Interviewer: The target is a nucleotidyltransferase family protein from Brevundimonas: MSHIDQLPENLAATFDILASAASELQDPWWVFGGAGMALSGLSEWHVPDVDVMTSPRDARRLIETLHGEAVEDPGEGLFRSQVFGQILTTPVPVEVMAQMDVRAGADWTPVIFTTRQPIALDGGTLYVPTVAEQIEKCRLFGRPKDLQRAERLATLLR

The starting minibinder is: MSIIEKLAELFVKGNPEEQHIIRVFIKNNFDKKTQIKILQLMFQKAGSRKSRRQVHAQMMKALK

Predicted complex (target, then binder):
């Protein structure tokens, strides 16, 4: 029995729906952020939305399949993406992005996942980066909450 | 209780024929933003993970 069965039922249902909708995608895709951490075993975590990274074509396909809406990303915050969409047809909202950059001072750094781990669900398979890669990304993002997340994720490796 | 809350409740409690009738009513009487709001209320009223998946699958048919 996986720790998925211990997650809030809205979040688990959202993961099932997402895995099923993503079964037709052509490119690699990942759940990341707070939802990715919960999937990796941090179940004491409030997860207000589910972040998904994939290719531009598959991000658009997922947004379309789940009746989401593309949202303009002005790039004025910490992140920018070539494709960004919000899906509100799921029990927990899903945010889909492709070619996301994170701001480091005046420069932008691509956020690229190079690892992934499959997680089997009732609705199909979904993917997260390894715990080590999630830690790396938290440190790259660098907000106080990201650094706290990195520390919590590190406990899963000890 | 508002009409959208009542529709959500009736849908979740309904049998397949009742759900079909309510789904058609929702599709024909509300815009997409309101249909999504009703769907969110259905998720809140559903009692299980499986029920939420079923609600989602049924409503995706209506949004097409």

Designer: All structures and binding effects here are computed predictions, not measurements.

Interviewer: Binder Arg53, in helix 4, forms salt bridges with target Asp16 and Asp122. Is binding better after R53V, or not?

Designer: Better, yes, and by a large predicted margin. Valine gives up the salt bridges and rests against target Ala13 and Asp16, so a compact nonpolar group probably fits this helix face better. This variant becomes the template, the best design so far, on which mutations are made and judged.

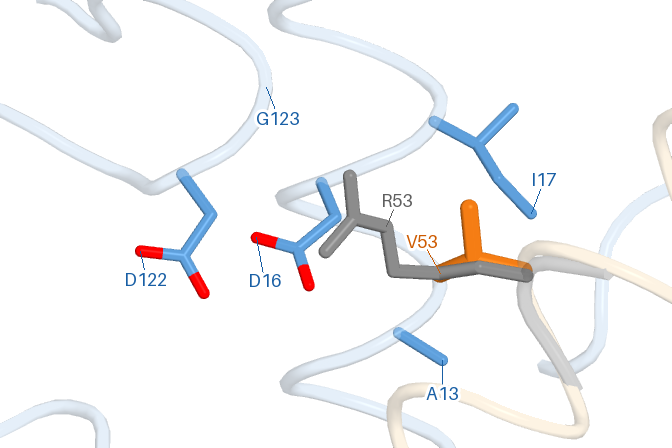
R53V near target Ala13, Asp16 and Asp122, with the old side chain gray, the new one orange and target residues blue. These views use one predicted model apiece and draw its polar contacts as dashes; the discussion ignores those that don't recur across predictions.

Interviewer: Binder Phe43, in helix 3, lies across target Thr89, Thr90 and Pro91. Would F43I hurt how the binder sticks?

Designer: Yes, it's predicted to hurt badly. Isoleucine reaches only Pro91, and binder Lys32 and Gln40 lose hydrogen bonds to the target backbone. The shorter, branched side chain apparently cannot cover this loop.

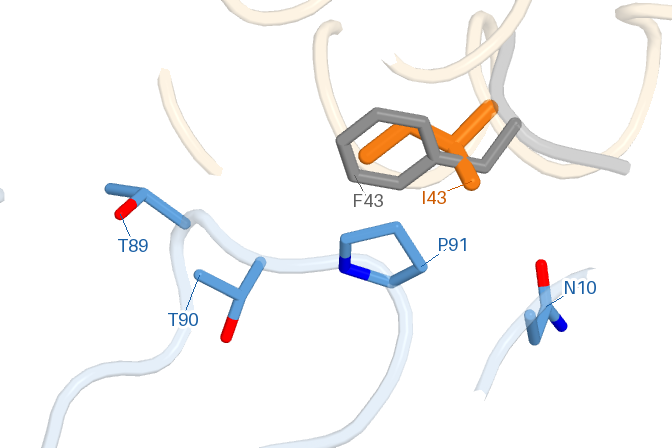
F43I beside target Thr89, Thr90 and Pro91.

Interviewer: Binder Leu39, in helix 3, touches target Thr89. Tag the L39T variant: better, worse or tie.

Designer: Worse, as modelled. Threonine makes no steady target contact, perhaps because it is too short and polar to replace leucine against the loop.

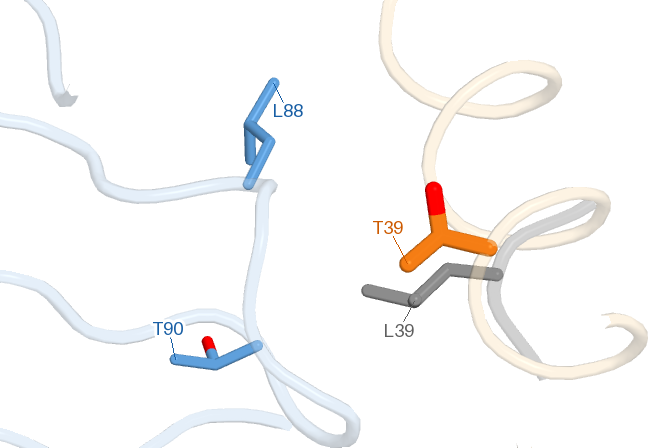
L39T near target Leu88 and Thr90, with the old binder laid onto the new pose.

Interviewer: The binder's own Glu9, in helix 1, has no lasting target contact. Does E9D improve binding?

Designer: No, predicted binding is about unchanged. Aspartate keeps the charge and likewise stays out of the interface.

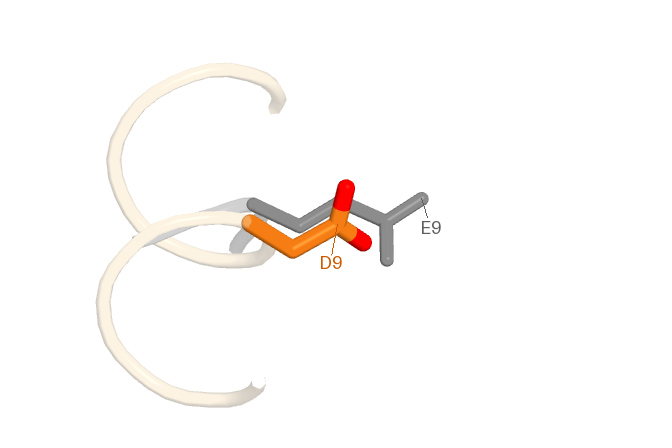
E9D on the binder, with no target residue close enough to draw.

Interviewer: Would F43N, replacing the binder's ring on the Thr89 to Pro91 target loop, weaken binding?

Designer: Yes, it should weaken it greatly. Asparagine keeps only the Pro91 contact, and a small polar amide likely offers too little packing surface.

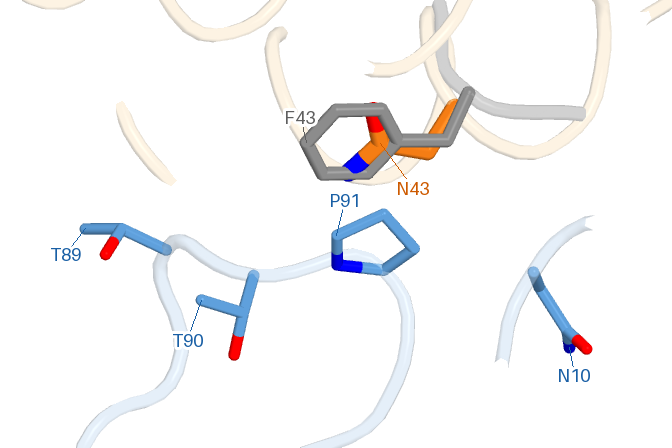
F43N beside target Thr89, Thr90 and Pro91.

Interviewer: F43A trims that same ring to a methyl group. Better, worse or tie?

Designer: Far worse, by prediction. The binder cannot be placed reliably on the target, so there are no contacts to read. Possibly the ring anchors it.

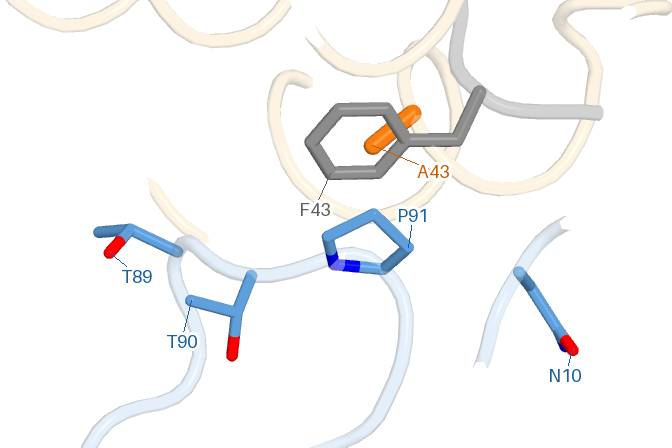
F43A with target Asn10, Thr89, Thr90 and Pro91.

Interviewer: F43M offers that loop a long, flexible, nonpolar side chain instead. Is binding better, or not?

Designer: Not. It's computed to be much worse. Methionine touches target Thr90 and Pro91 but misses Thr89, suggesting that hydrophobicity alone cannot replace a broad, flat ring.

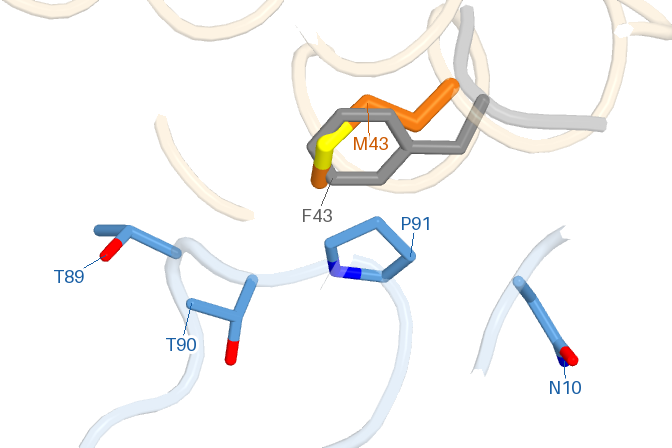
F43M beside target Thr89, Thr90 and Pro91.

Interviewer: Would L39R hurt, putting a charge where the binder's leucine meets target Thr89?

Designer: Yes, it's expected to. Arginine still touches Thr89, but binder Lys32 loses its hydrogen bond to target His67, and binder Gln40 trades target Leu88 for Pro91. The long, charged side chain may unsettle the fit.

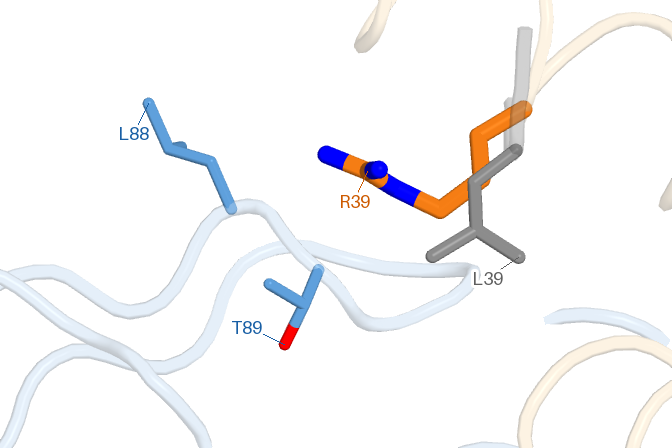
R39 replacing leucine in L39R, beside target Leu88 and Thr89.

Interviewer: Binder Arg52, in helix 4, has a salt bridge to target Glu9, hydrogen-bonds to Asn10 and touches Ala13. How would you tag R52M?

Designer: Better, in the prediction, and it becomes the template. Methionine nestles against target Glu9, Asn10, Ala13 and Pro91. Nonpolar packing between helix and loop seems worth more than the polar bonds, for which water competes.

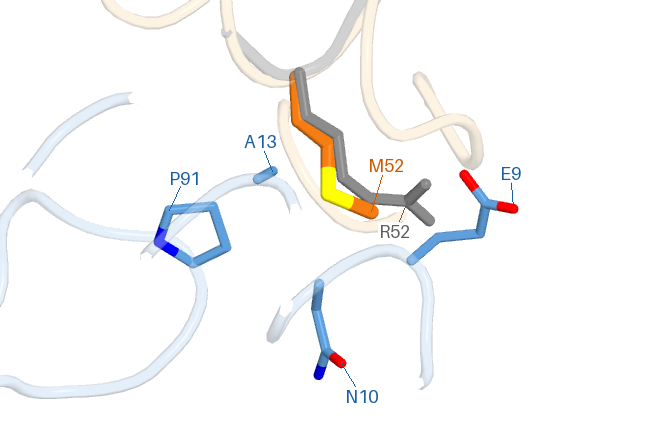
R52M among target Glu9, Asn10, Ala13 and Pro91.

Interviewer: Binder Arg49, in helix 4, pairs with target Asp5 and Asp16, touches Ala12 and Ala13, and has a backbone hydrogen bond with Glu9. Is binding better after R49E?

Designer: No, it's predicted to be far worse, with no dependable bound arrangement. Those acidic target residues probably repel glutamate.

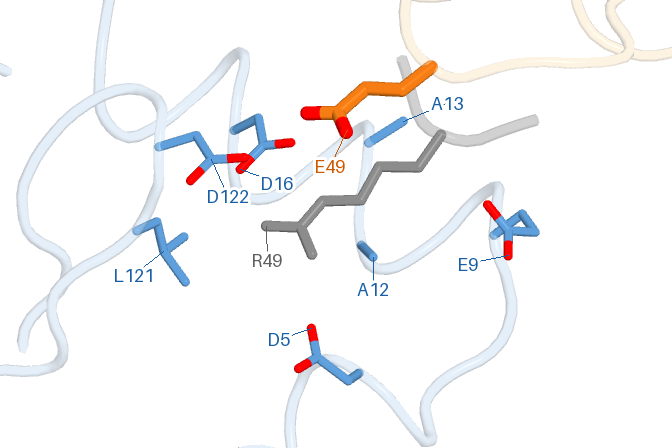
R49E laid onto the earlier design's pose, near target Asp5, Glu9 and Asp16.

Interviewer: Binder Lys32, in helix 3, hydrogen-bonds to the backbone of target His67. Would K32R do harm?

Designer: No, likely no real effect. Arginine keeps that bond and adds a salt bridge to target Glu69, which may be too exposed to contribute much. The template keeps lysine.

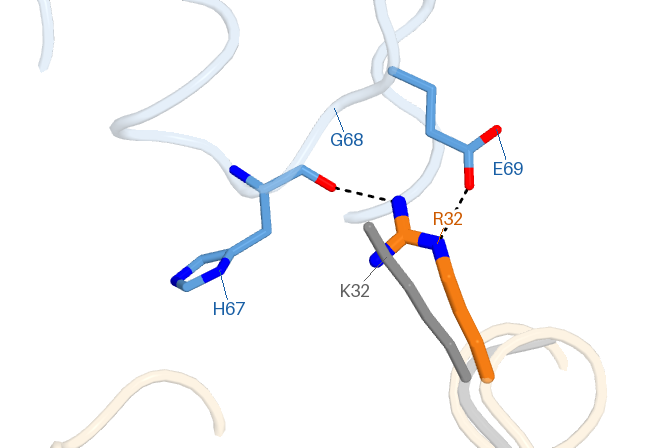
K32R beside target His67, Gly68 and Glu69.

Interviewer: R49N removes the binder charge that pairs with target Asp5 and Asp16. Better, worse or tie?

Designer: A predicted tie, so arginine stays. Asparagine hydrogen-bonds to target Asp16 and keeps the Glu9, Ala12 and Ala13 contacts. The salt bridges look dispensable, provided the side chain isn't negative.

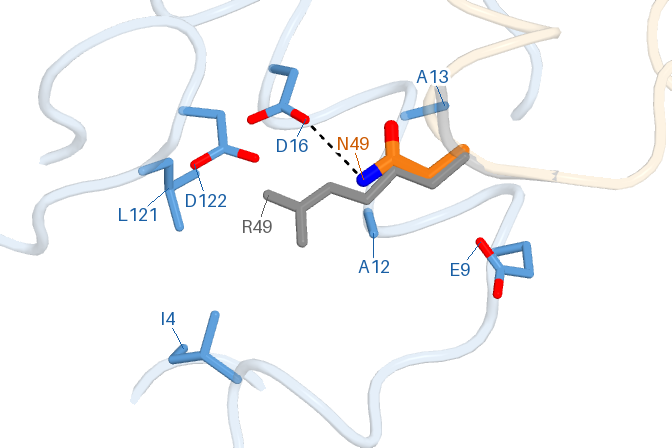
R49N near target Glu9, Ala12, Ala13 and Asp16.

Interviewer: Binder Arg23, in helix 2, makes no steady target contact. Is binding better after R23G, or not?

Designer: Better, yes, as computed, and this is the new template. Glycine makes no steady contact either, so the contacts don't explain the gain.

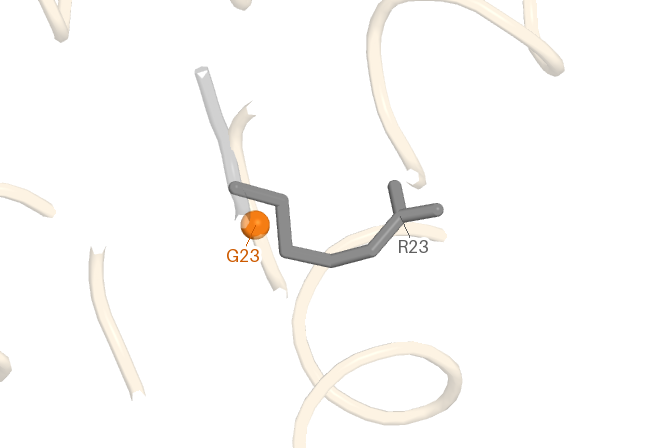
R23G, with no target residue close enough to draw.

Interviewer: Binder Leu63, in helix 4, leans on target His67. Would L63V loosen the binder's hold?

Designer: No, little change is expected. Valine only grazes His67, which suggests this contact matters little.

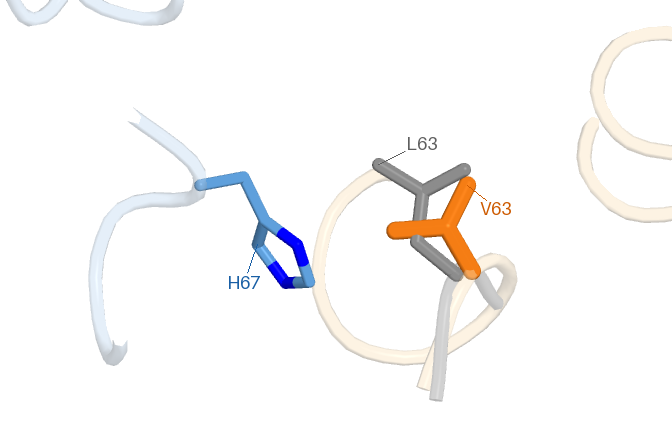
L63V beside target His67.

Interviewer: Binder Gln40, in helix 3, hydrogen-bonds to the backbone of target Leu88 and Thr90. Which tag fits Q40Y?

Designer: Tie, as modelled. Tyrosine loses those bonds and finds no stable contact, so they probably add little net strength.

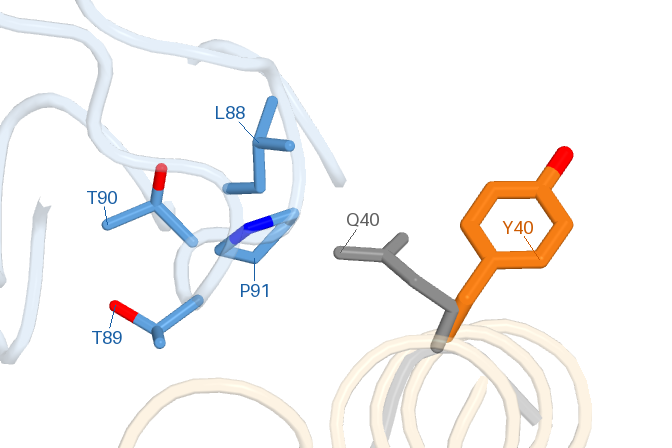
Q40Y near target Leu88, Thr89, Thr90 and Pro91.

Interviewer: L63Y puts a ring where the binder's leucine meets target His67. Is that better?

Designer: Not better; predicted binding is about the same. Tyrosine still touches His67, while binder Met60 slips off target Thr89. The position seems tolerant of size.

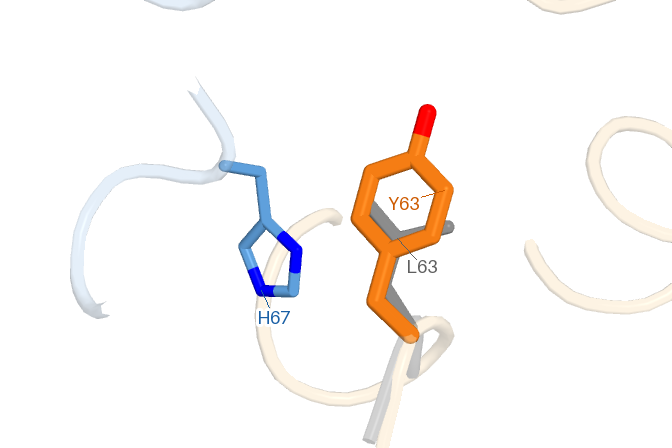
L63Y beside target His67.

Interviewer: On the current template, binder Arg49 still pairs with target Asp5 and Asp16. Would R49E hurt here?

Designer: Yes, it's predicted to hurt severely. Again no trustworthy placement emerges, consistent with repulsion between like charges.

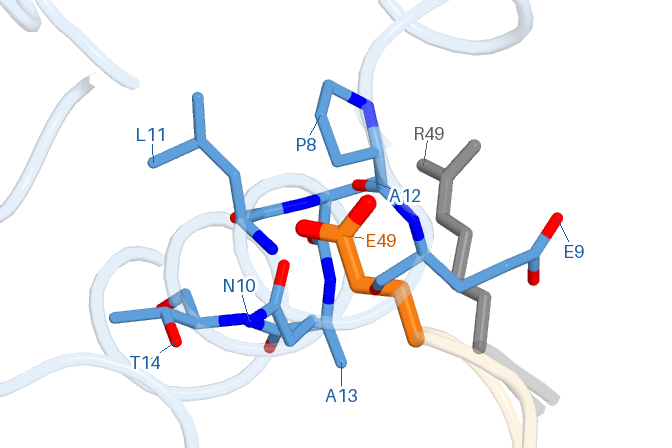
R49E laid onto the earlier design's pose, near target Glu9, Ala12 and Ala13.

Interviewer: F43Y adds a hydroxyl to the binder's ring on target Thr89, Thr90 and Pro91. Better, worse or tie?

Designer: Tie, by prediction. Tyrosine keeps that packing and adds a hydrogen bond to the Thr89 backbone, while binder Leu63 leaves target His67. The aromatic ring appears to be what counts, and the template keeps phenylalanine.

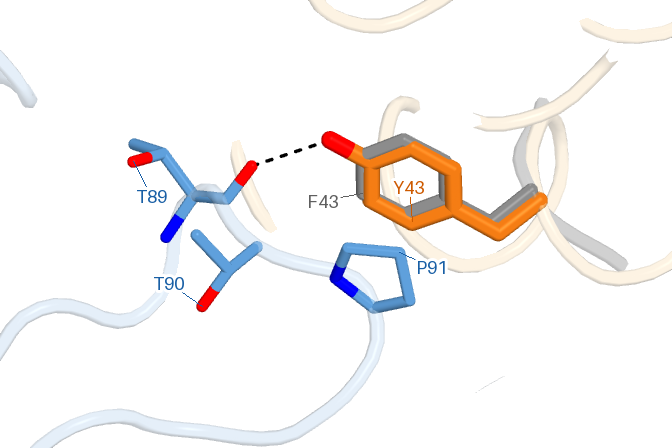
F43Y beside target Thr89, Thr90 and Pro91.

Interviewer: Which design ranks best overall?

Designer: The one carrying R53V, R52M and R23G, predicted to bind far better than the start: MSIIEKLAELFVKGNPEEQHIIGVFIKNNFDKKTQIKILQLMFQKAGSRKSMVQVHAQMMKALK

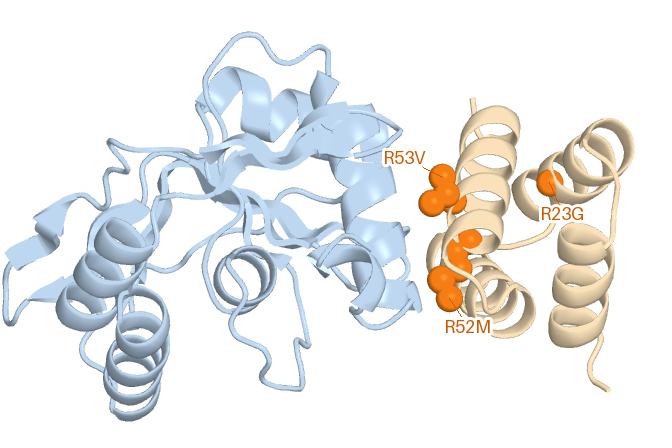
The final complex, with the target pale blue, the binder pale orange and the R23G, R52M and R53V positions as orange spheres.

Interviewer: What does this target want from a binder?

Designer: The predictions favor binder helix 3 lying on the target loop from Leu88 to Pro91, with an aromatic ring at position 43 and leucine rather than threonine or arginine at 39. On helix 4, they favor nonpolar Met52 and Val53 over arginines around target Ala13. Binder position 49 faces an acidic patch and takes arginine or neutral asparagine.

Binder positions 32, 40 and 63 tolerate the mutations tried, and glycine is favored at 23 for unclear reasons. Above all, the predictions argue against losing the ring at 43 or placing a negative charge at 49.